# Fitting a helical minibinder to a DUF6795 domain-containing protein

This site on a DUF6795 domain-containing protein poses a problem of mixed chemistry. Its strands carry nonpolar side chains next to lysine and arginine, while an adjoining loop is rich in glutamate and asparagine. A binder has to cover the nonpolar surface without depriving the nearby polar groups of partners.

Target sequence: MRVFDRLVLFSEVHGTVLMDGEPVKGAELVQKVIWSENENEIPPQSCLTDASGAFWFPAIERRAGLHRLVPSQPVMLQRIVIRYQGVEYIGWRHGKTGWDANTELDGRPIKLVCELNREPGHEGTHYGICEAR

Starting minibinder, 91 residues: SREERIEDVERRVERKLELLLEFSGDAGELERVYEQAAEAVATGRVTPEQRADPLFQFLFRFLQRLQRELPPGDLMEALNRARRNFFRRYQ

Predicted starting complex, target first:
Amino acid sequence: MRVFDRLVLFSEVHGTVLMDGEPVKGAELVQKVIWSENENEIPPQSCLTDASGAFWFPAIERRAGLHRLVPSQPVMLQRIVIRYQGVEYIGWRHGKTGWDANTELDGRPIKLVCELNREPGHEGTHYGICEAR
Amino acid sequence: SREERIEDVERRVERKLELLLEFSGDAGELERVYEQAAEAVATGRVTPEQRADPLFQFLFRFLQRLQRELPPGDLMEALNRARRNFFRRYQ
Repeated sequence: MRVFDRLVLFSEVHGTVLMDGEPVKGAELVQKVIWSENENEIPPQSCLTDASGAFWFPAIERRAGLHRLVPSQPVMLQRIVIRYQGVEYIGWRHGKTGWDANTELDGRPIKLVCELNREPGHEGTHYGICEAR
Repeated sequence: SREERIEDVERRVERKLELLLEFSGDAGELERVYEQAAEAVATGRVTPEQRADPLFQFLFRFLQRLQRELPPGDLMEALNRARRNFFRRYQ
């Protein structure tokens, strides 16, 4: 057990936004996480898709300090919303438990394909229009 | 003072409930899960279904941390005030 482990609140995300299979440039993605141990709001992050419809969010990490060992596991509620042409889509909603990167998809990196015309649904433990690849 | 500490915890719970409502979008569900988490903190008992629910686990851990700041009776008073004040808007 590490003495000063880093807590990954939201693992790194790569993805592509499509509409009817075609890349969407200029869609806004807004990423937010709330953490059961944090009293202050973690500011949301946003980005725009490029010409290939690609987007990226770096991992959101915090230093847990020695006292993180008291609670057995943290809980982080994660959300990515996609905004395009005045419409808002739920891309990703997930409850992450655990300290380590990539536990959202059981060790796989988060690589998403988000088809705007798809109905939102559950894929394993996450909900939204984005499918993990 | 005692009253000031209770009011401080109440406000912090209300702020957390605001953030959680943004995520959940369902005030009825949030209120039900909040009540379950508050009861679980008071009794120390968590069901397998509750353990599997991320919203419950978030609330349970948050409220459990507050146990270190107030005696049990005062904590329950603060939690009851927060429930009444926050969810009144959704009646």

All structures here come from a model, and every effect on binding is predicted by scoring them, with nothing measured.

The starting binder uses helices 1 and 4. Its Leu19, Leu20, Phe23, Pro54 and Phe58 lie against the target's strands, and its Glu22 pairs with target Arg79. Binder Arg12, Lys16 and Arg65 reach the acidic loop, target Ser36 to Glu41, while binder Arg61 meets another loop at target Gln73. Each mutant carries one substitution in the current lead, the best design so far, and is compared with it. Below, residues belong to the binder unless marked as the target's.

## The strand face and the periphery

Phenylalanine in place of Tyr90, on helix 5, is predicted to be neutral. Neither ring makes lasting contact with the target, so the missing hydroxyl has no partner there to lose. Phe23 loses contact with target Lys32 at no evident cost, and the starting design remains the current lead.

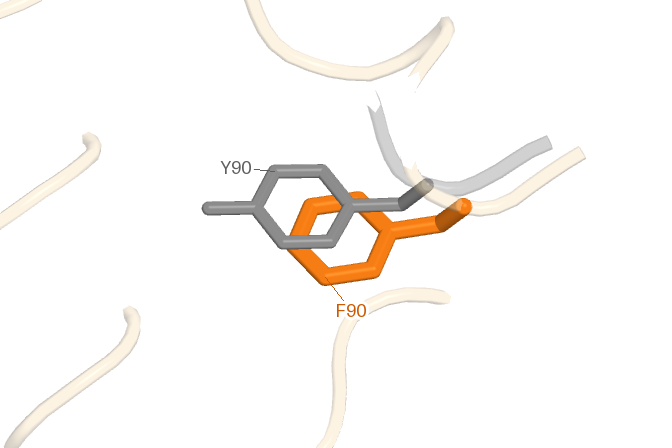
Phenylalanine (orange) in place of Tyr90 (gray), with no target residue near enough to draw in the blue used for the target in close-ups. Here and below, any dashes link polar atoms that lie close in one sampled model; a bond that most other predictions lack is treated as absent in the text.

Glutamine in place of Phe23, on helix 1, leaves predicted binding about the same. The phenyl ring spreads across target Lys32, Val33, Ile34, Leu77, Gln78 and Arg79. Glutamine gives up most of this coverage but hydrogen-bonds to the backbone of target Leu77, and it rests against target Arg79, which its own backbone also bonds to. The polar gains plausibly offset the lost packing. Phe23 stays.

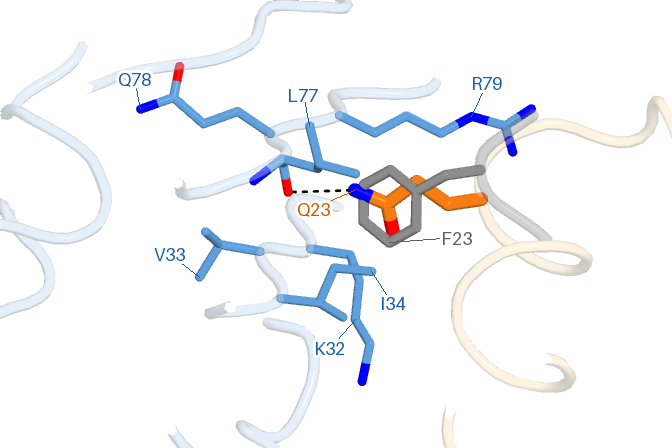
Glutamine in place of Phe23, with target Lys32 to Ile34 and Leu77 to Arg79.

Methionine in place of Arg68, on helix 4, is equivalent by the score. Neither side chain holds a contact with the target. Arg61 lets go of target Gln73 in this model, which suggests that this contact can be spared. The current lead is unchanged.

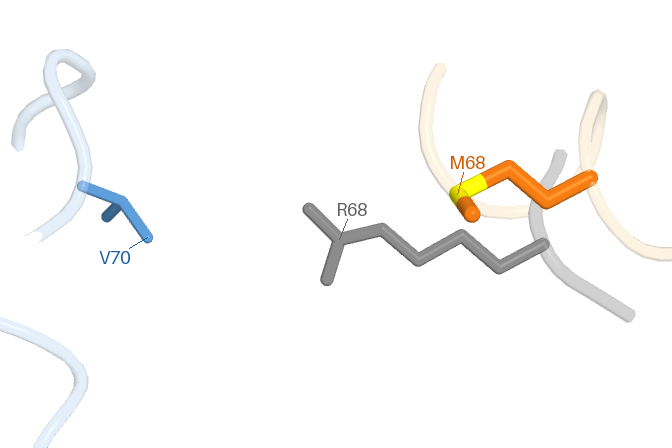
Methionine in place of Arg68, near target Val70.

Tryptophan in place of Phe23 is predicted to strengthen binding greatly. The indole keeps contact with target Leu77 and Gln78, leaves target Lys32 to Ile34 and Arg79, and reaches target Arg93 and His94. It also hydrogen-bonds to the backbone of target Gln78, which phenylalanine's ring, having no NH, cannot do. Tryptophan probably succeeds by combining a broad aromatic surface with a hydrogen bond donor. This mutant becomes the current lead.

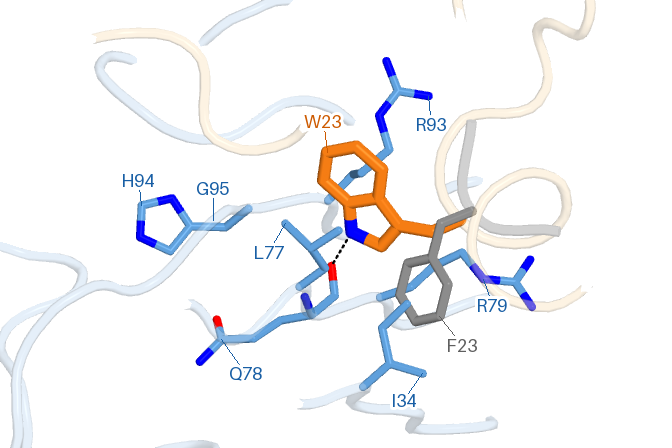
Tryptophan in place of Phe23, with target Ile34, Leu77 to Arg79 and Arg93 to Gly95.

## Between the strands and the acidic loop

With tyrosine in place of Phe62, on helix 4, predicted binding hardly moves. Phenylalanine only grazes target Ser36 and Glu39, whereas tyrosine lies against that glutamate and hydrogen-bonds to it. A bond to a loop carboxylate may do little more than replace bonds to water. Phe62 is retained.

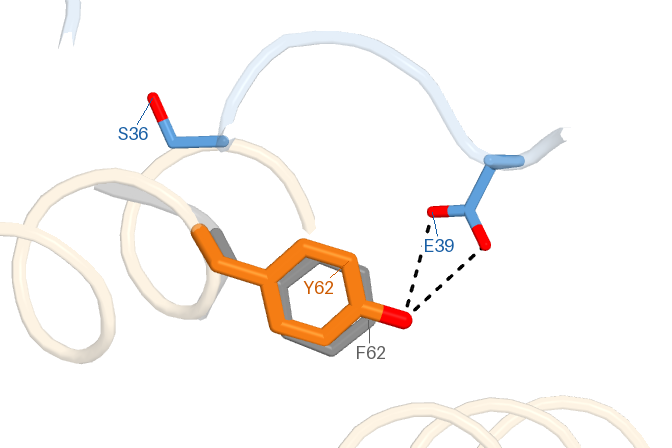
Tyrosine in place of Phe62, beside target Ser36 and Glu39.

The mutant with asparagine in place of Trp23 is predicted to bind far worse. Asparagine just brushes target Leu77, Gln78, Arg79 and Arg93, without the indole's packing or its bond to the target backbone. Glu22 also loses its salt bridge to target Arg79, although Arg61 gains one to target Glu37. The amide can donate a hydrogen bond, but it seems too short to stand in for tryptophan, which stays.

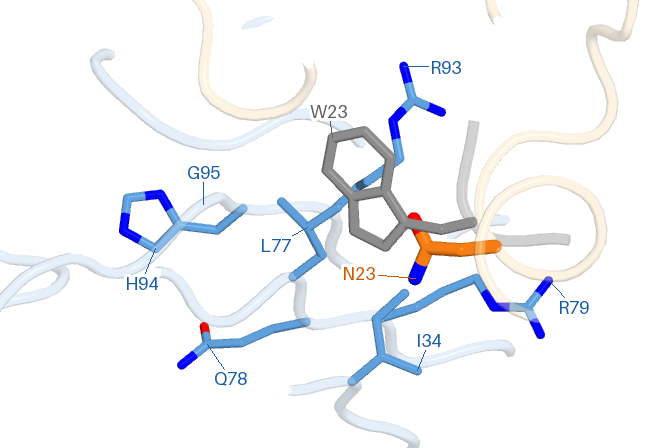
Asparagine in place of Trp23, with target Ile34, Leu77 to Arg79 and Arg93 to Gly95.

Tryptophan in place of Leu20, on helix 1, is predicted to be strongly deleterious. Leucine sits against target Ile34, while the larger ring settles on target Leu77. Its neighbours rearrange too: Glu22 switches from target Arg79 to target Lys32, Lys16 bonds to the backbone of target Trp35, and Phe62 meets target Glu39. The likely reading is that the extra bulk disturbs a close fit and the new contacts do not compensate. Leu20 is kept.

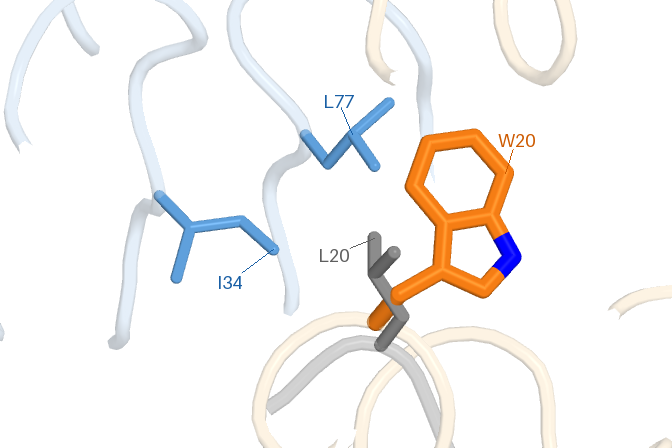
Tryptophan in place of Leu20, with target Ile34 and Leu77.

## The charged rim and helix 2

Asparagine in place of Arg15, on helix 1, is predicted to be neutral. Arginine's salt bridge to target Glu41 disappears, and asparagine finds no lasting partner. Either that bridge is worth little, as is common for ion pairs open to water, or a new one between Arg61 and target Glu37 balances it. The substitution is not carried forward.

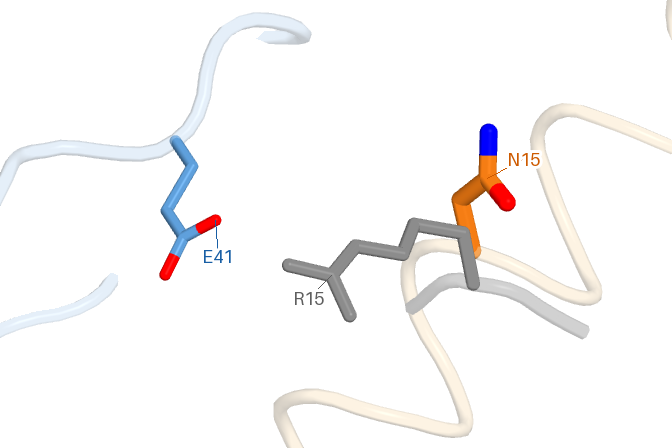
Asparagine in place of Arg15, near target Glu41.

Arginine in place of Ala42, on helix 2, is level with the current lead by the score. Neither residue engages the target, so the added charge has no direct partner there. The bridge from Arg61 to target Glu37 appears again, as it has in both a neutral and a much weaker prediction, so its presence alone is a poor guide. Ala42 stays.

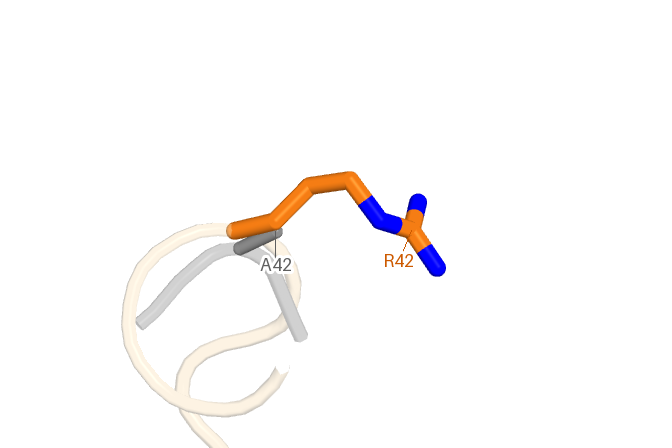
Arginine in place of Ala42, with no target residue close enough to show.

## The nonpolar patch and its border

Alanine in place of Phe58, on helix 4, leaves predicted binding essentially unchanged. Phenylalanine touches target Ile34, Trp35, Ser36, Val75 and Leu77, of which alanine keeps only the leucine. Elsewhere, Glu22 pairs with target Lys32, Gln57 meets target Val75 and Phe62 meets target Glu39, while Arg65 loses its bridge to that glutamate. The ring's broad contact may come at a cost to the fit of its neighbours. The current lead does not change.

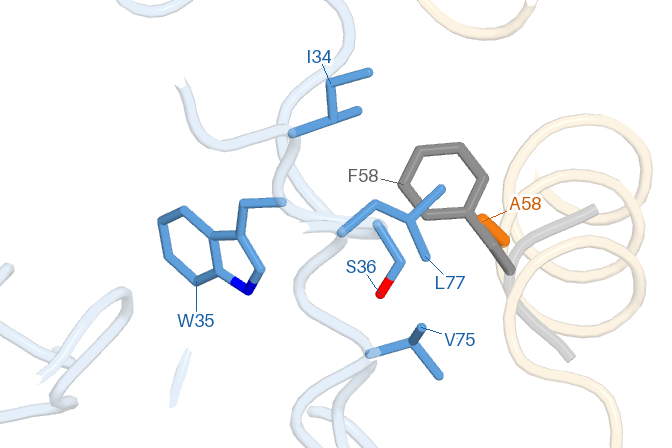
Alanine in place of Phe58, with target Ile34 to Ser36, Val75 and Leu77.

With alanine in place of Trp23, predicted binding is far weaker. The model cannot place this mutant reliably, so its contacts cannot be described. A methyl group presumably cannot replace the indole's reach from target Leu77 to His94, and it has no donor for the backbone of target Gln78. Trp23 is retained.

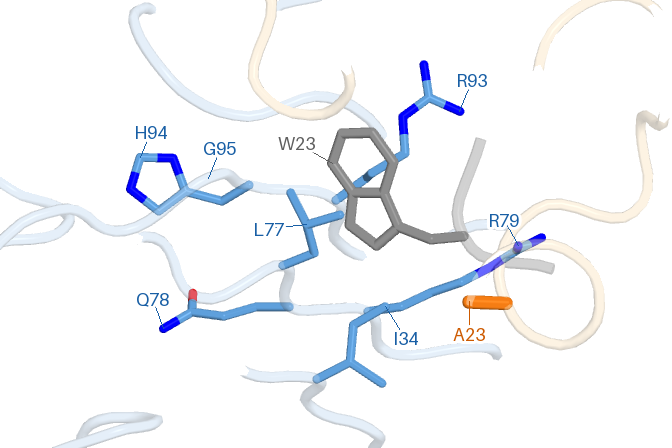
Alanine in place of Trp23, with target Ile34, Leu77 to Arg79 and Arg93 to Gly95.

Tyrosine in place of Arg15 makes no clear difference by the score. A hydrogen bond to target Glu41 replaces the salt bridge, and Arg61 pairs with target Glu37. Arginine, asparagine and tyrosine all fare alike, suggesting that little depends on position 15. It remains arginine.

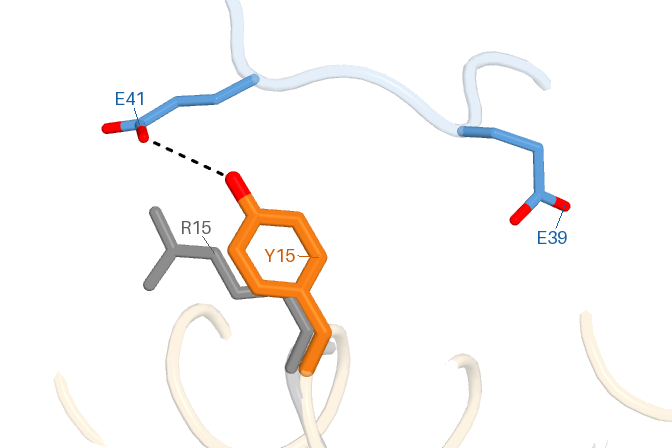
Tyrosine in place of Arg15, beside target Glu39 and Glu41.

Aspartate in place of Leu20 is predicted to weaken binding severely. No trustworthy arrangement of the complex emerges, so any explanation rests on leucine's contact with target Ile34. A carboxylate there would probably have to shed water against a side chain that offers it no hydrogen bond. Together with the tryptophan mutant, this points to a need for both nonpolar character and moderate size. Leu20 stays.

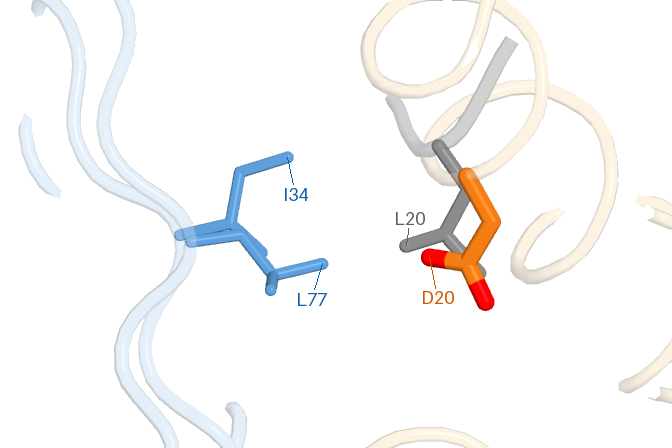
Aspartate in place of Leu20, with target Ile34 and Leu77.

Leucine in place of Phe58 is predicted to be beneficial. It keeps contact with target Ile34, Ser36 and Leu77 and releases target Trp35 and Val75. Lys16 gains a bond to the backbone of target Glu39, Glu22 pairs with target Lys32, and Arg61 pairs with target Glu37. In exchange, Leu19 leaves target Ile34, and Arg65 loses its packing against target Glu37 and its bridge to target Glu39. Leucine may let the helices settle while preserving packing that alanine lacks. This mutant becomes the current lead.

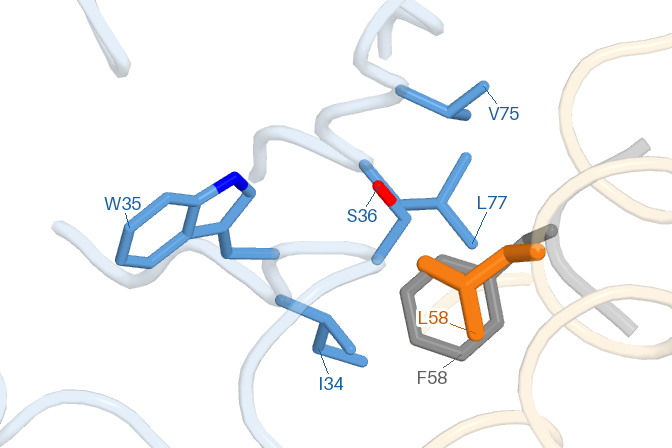
Leucine in place of Phe58, with target Ile34 to Ser36, Val75 and Leu77.

Valine in place of Leu58 is superior by the score. Valine still touches target Ser36 and Leu77 but trades target Ile34 for Val75, and Arg65 again lies against target Glu37. A compact, branched side chain seems to suit this space, where phenylalanine may be too bulky and alanine too small. Val58 is carried forward with Trp23 in the current lead.

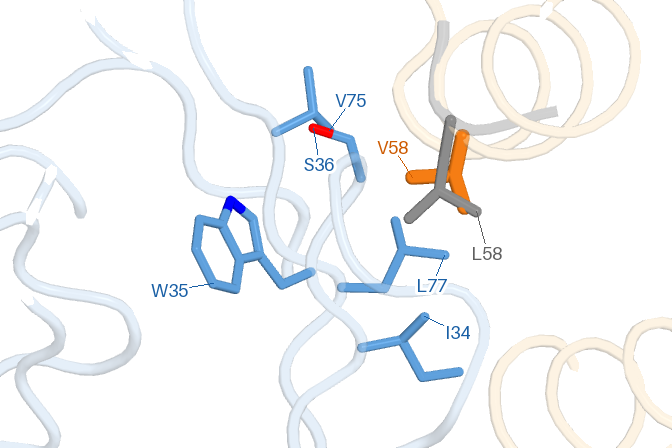
Valine in place of Leu58, with target Ile34 to Ser36, Val75 and Leu77.

## The loops and the basic side chains of the strands

Tyrosine in place of Lys16, on helix 1, is predicted to be neutral. Lysine hydrogen-bonds to the backbone of target Asn38 and Glu39, whereas tyrosine leans on target Ile34 and Glu39. Trp23 also loses contact with target His94, and the Ser24 backbone loses its bond to target Arg93. The new packing appears to cover these losses and no more, so Lys16 stays.

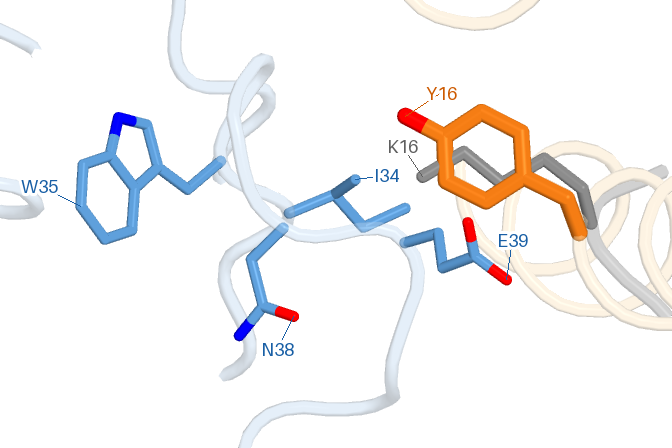
Tyrosine in place of Lys16, with target Ile34, Trp35, Asn38 and Glu39.

The mutant with tyrosine in place of Arg61, on helix 4, is predicted to bind worse. In the current lead, arginine links the target's loops, hydrogen-bonding to target Ser36 and the backbone of target Gln73 while pairing with target Glu37. Tyrosine merely rests against target Ser36. Arg65 also loses its bridge to target Glu37, though Gln57 gains contact with target Val75. Individual Arg61 contacts have come and gone with little effect, so the cost probably lies in losing the whole network. Arg61 is kept.

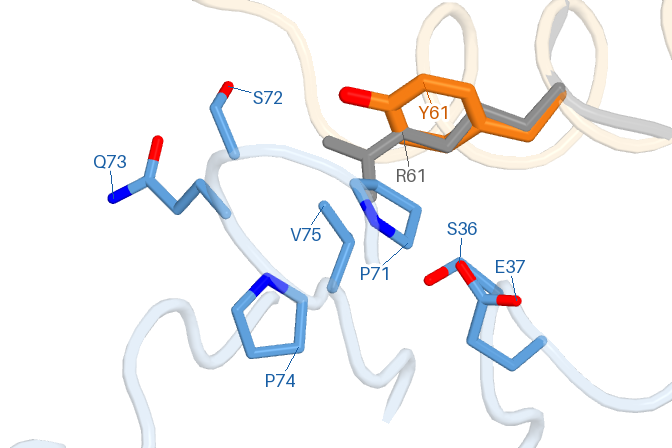
Tyrosine in place of Arg61, with target Ser36, Glu37 and Pro71 to Val75.

Aspartate in place of Glu22, on helix 1, is predicted to bind about equally well. The shorter acid preserves the salt bridges to target Lys32 and Arg79 and the backbone hydrogen bond to that arginine. It also remains near the like charge of target Glu41. With attraction and repulsion both preserved, length seems to matter little, and Glu22 stays.

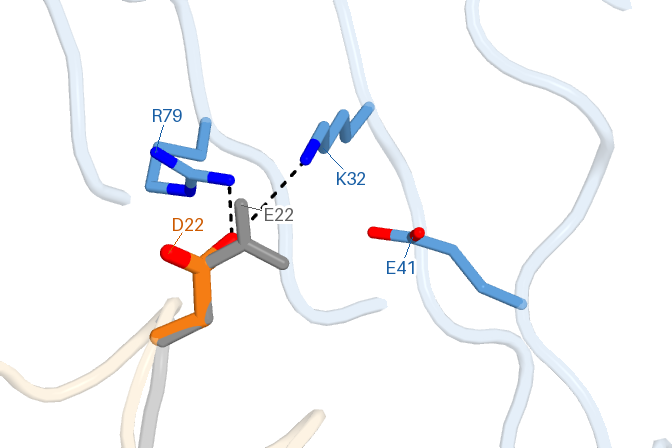
Aspartate in place of Glu22, with target Lys32, Glu41 and Arg79.

Proline in place of Phe62 is far inferior by the score. Phenylalanine lies against target Glu39 in the current lead, while proline only skims target Ser36. The losses extend to helix 1, where Arg12 no longer pairs with target Glu39 and Lys16 releases the backbone of target Asn38 and Glu39. Gln57 does gain contact with target Val75. Proline lacks the backbone NH that a helix relies on, so it may distort helix 4 and shift the binder against the acidic loop. The current lead stands.

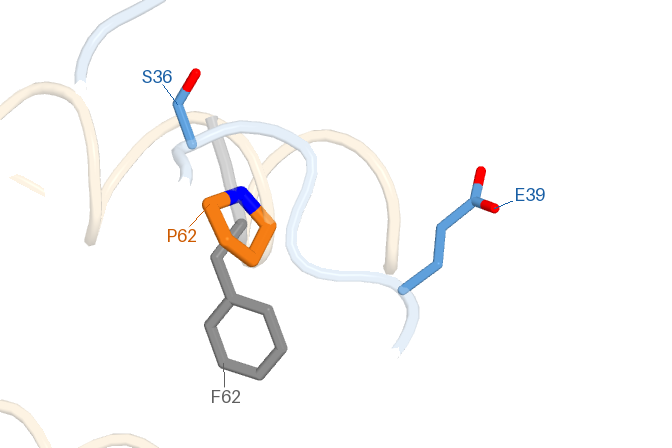
Proline in place of Phe62, beside target Ser36 and Glu39.

## The whole interface

The best design of the series has tryptophan in place of Phe23 and valine in place of Phe58. It is predicted to bind far better than the starting design, and its interface is modelled with confidence.

Final sequence: SREERIEDVERRVERKLELLLEWSGDAGELERVYEQAAEAVATGRVTPEQRADPLFQVLFRFLQRLQRELPPGDLMEALNRARRNFFRRYQ

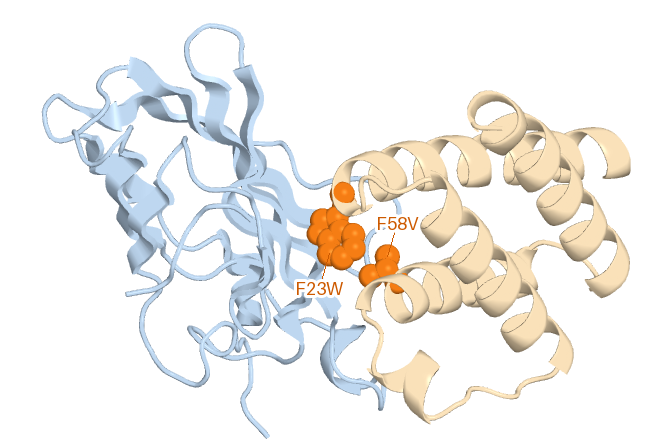
The final complex, with the target pale blue, the binder pale orange and the substituted Trp23 and Val58 as orange spheres.

The predictions favor a binder that covers the target's strands with side chains of well-matched size. Position 23 does best with tryptophan, which reaches target Arg93 and His94 and bonds to the backbone of target Gln78. Position 20 suits a medium nonpolar residue, leucine, against target Ile34. Position 58 prefers a branched aliphatic residue, valine ahead of leucine, even though phenylalanine touches more of the target.

Around this core, the favored design has arginine at 61 linking the target's loops, further basic residues facing the acidic loop, and an acid at 22, where either length serves, facing target Lys32 and Arg79. Phenylalanine and tyrosine do equally well at 62, and the substitutions tried at 15, 16, 42, 68 and 90 make little predicted difference. The predictions argue against small side chains at 23, a bulky ring or negative charge at 20, trading the arginine network at 61 for an aromatic contact, and proline within helix 4 at 62.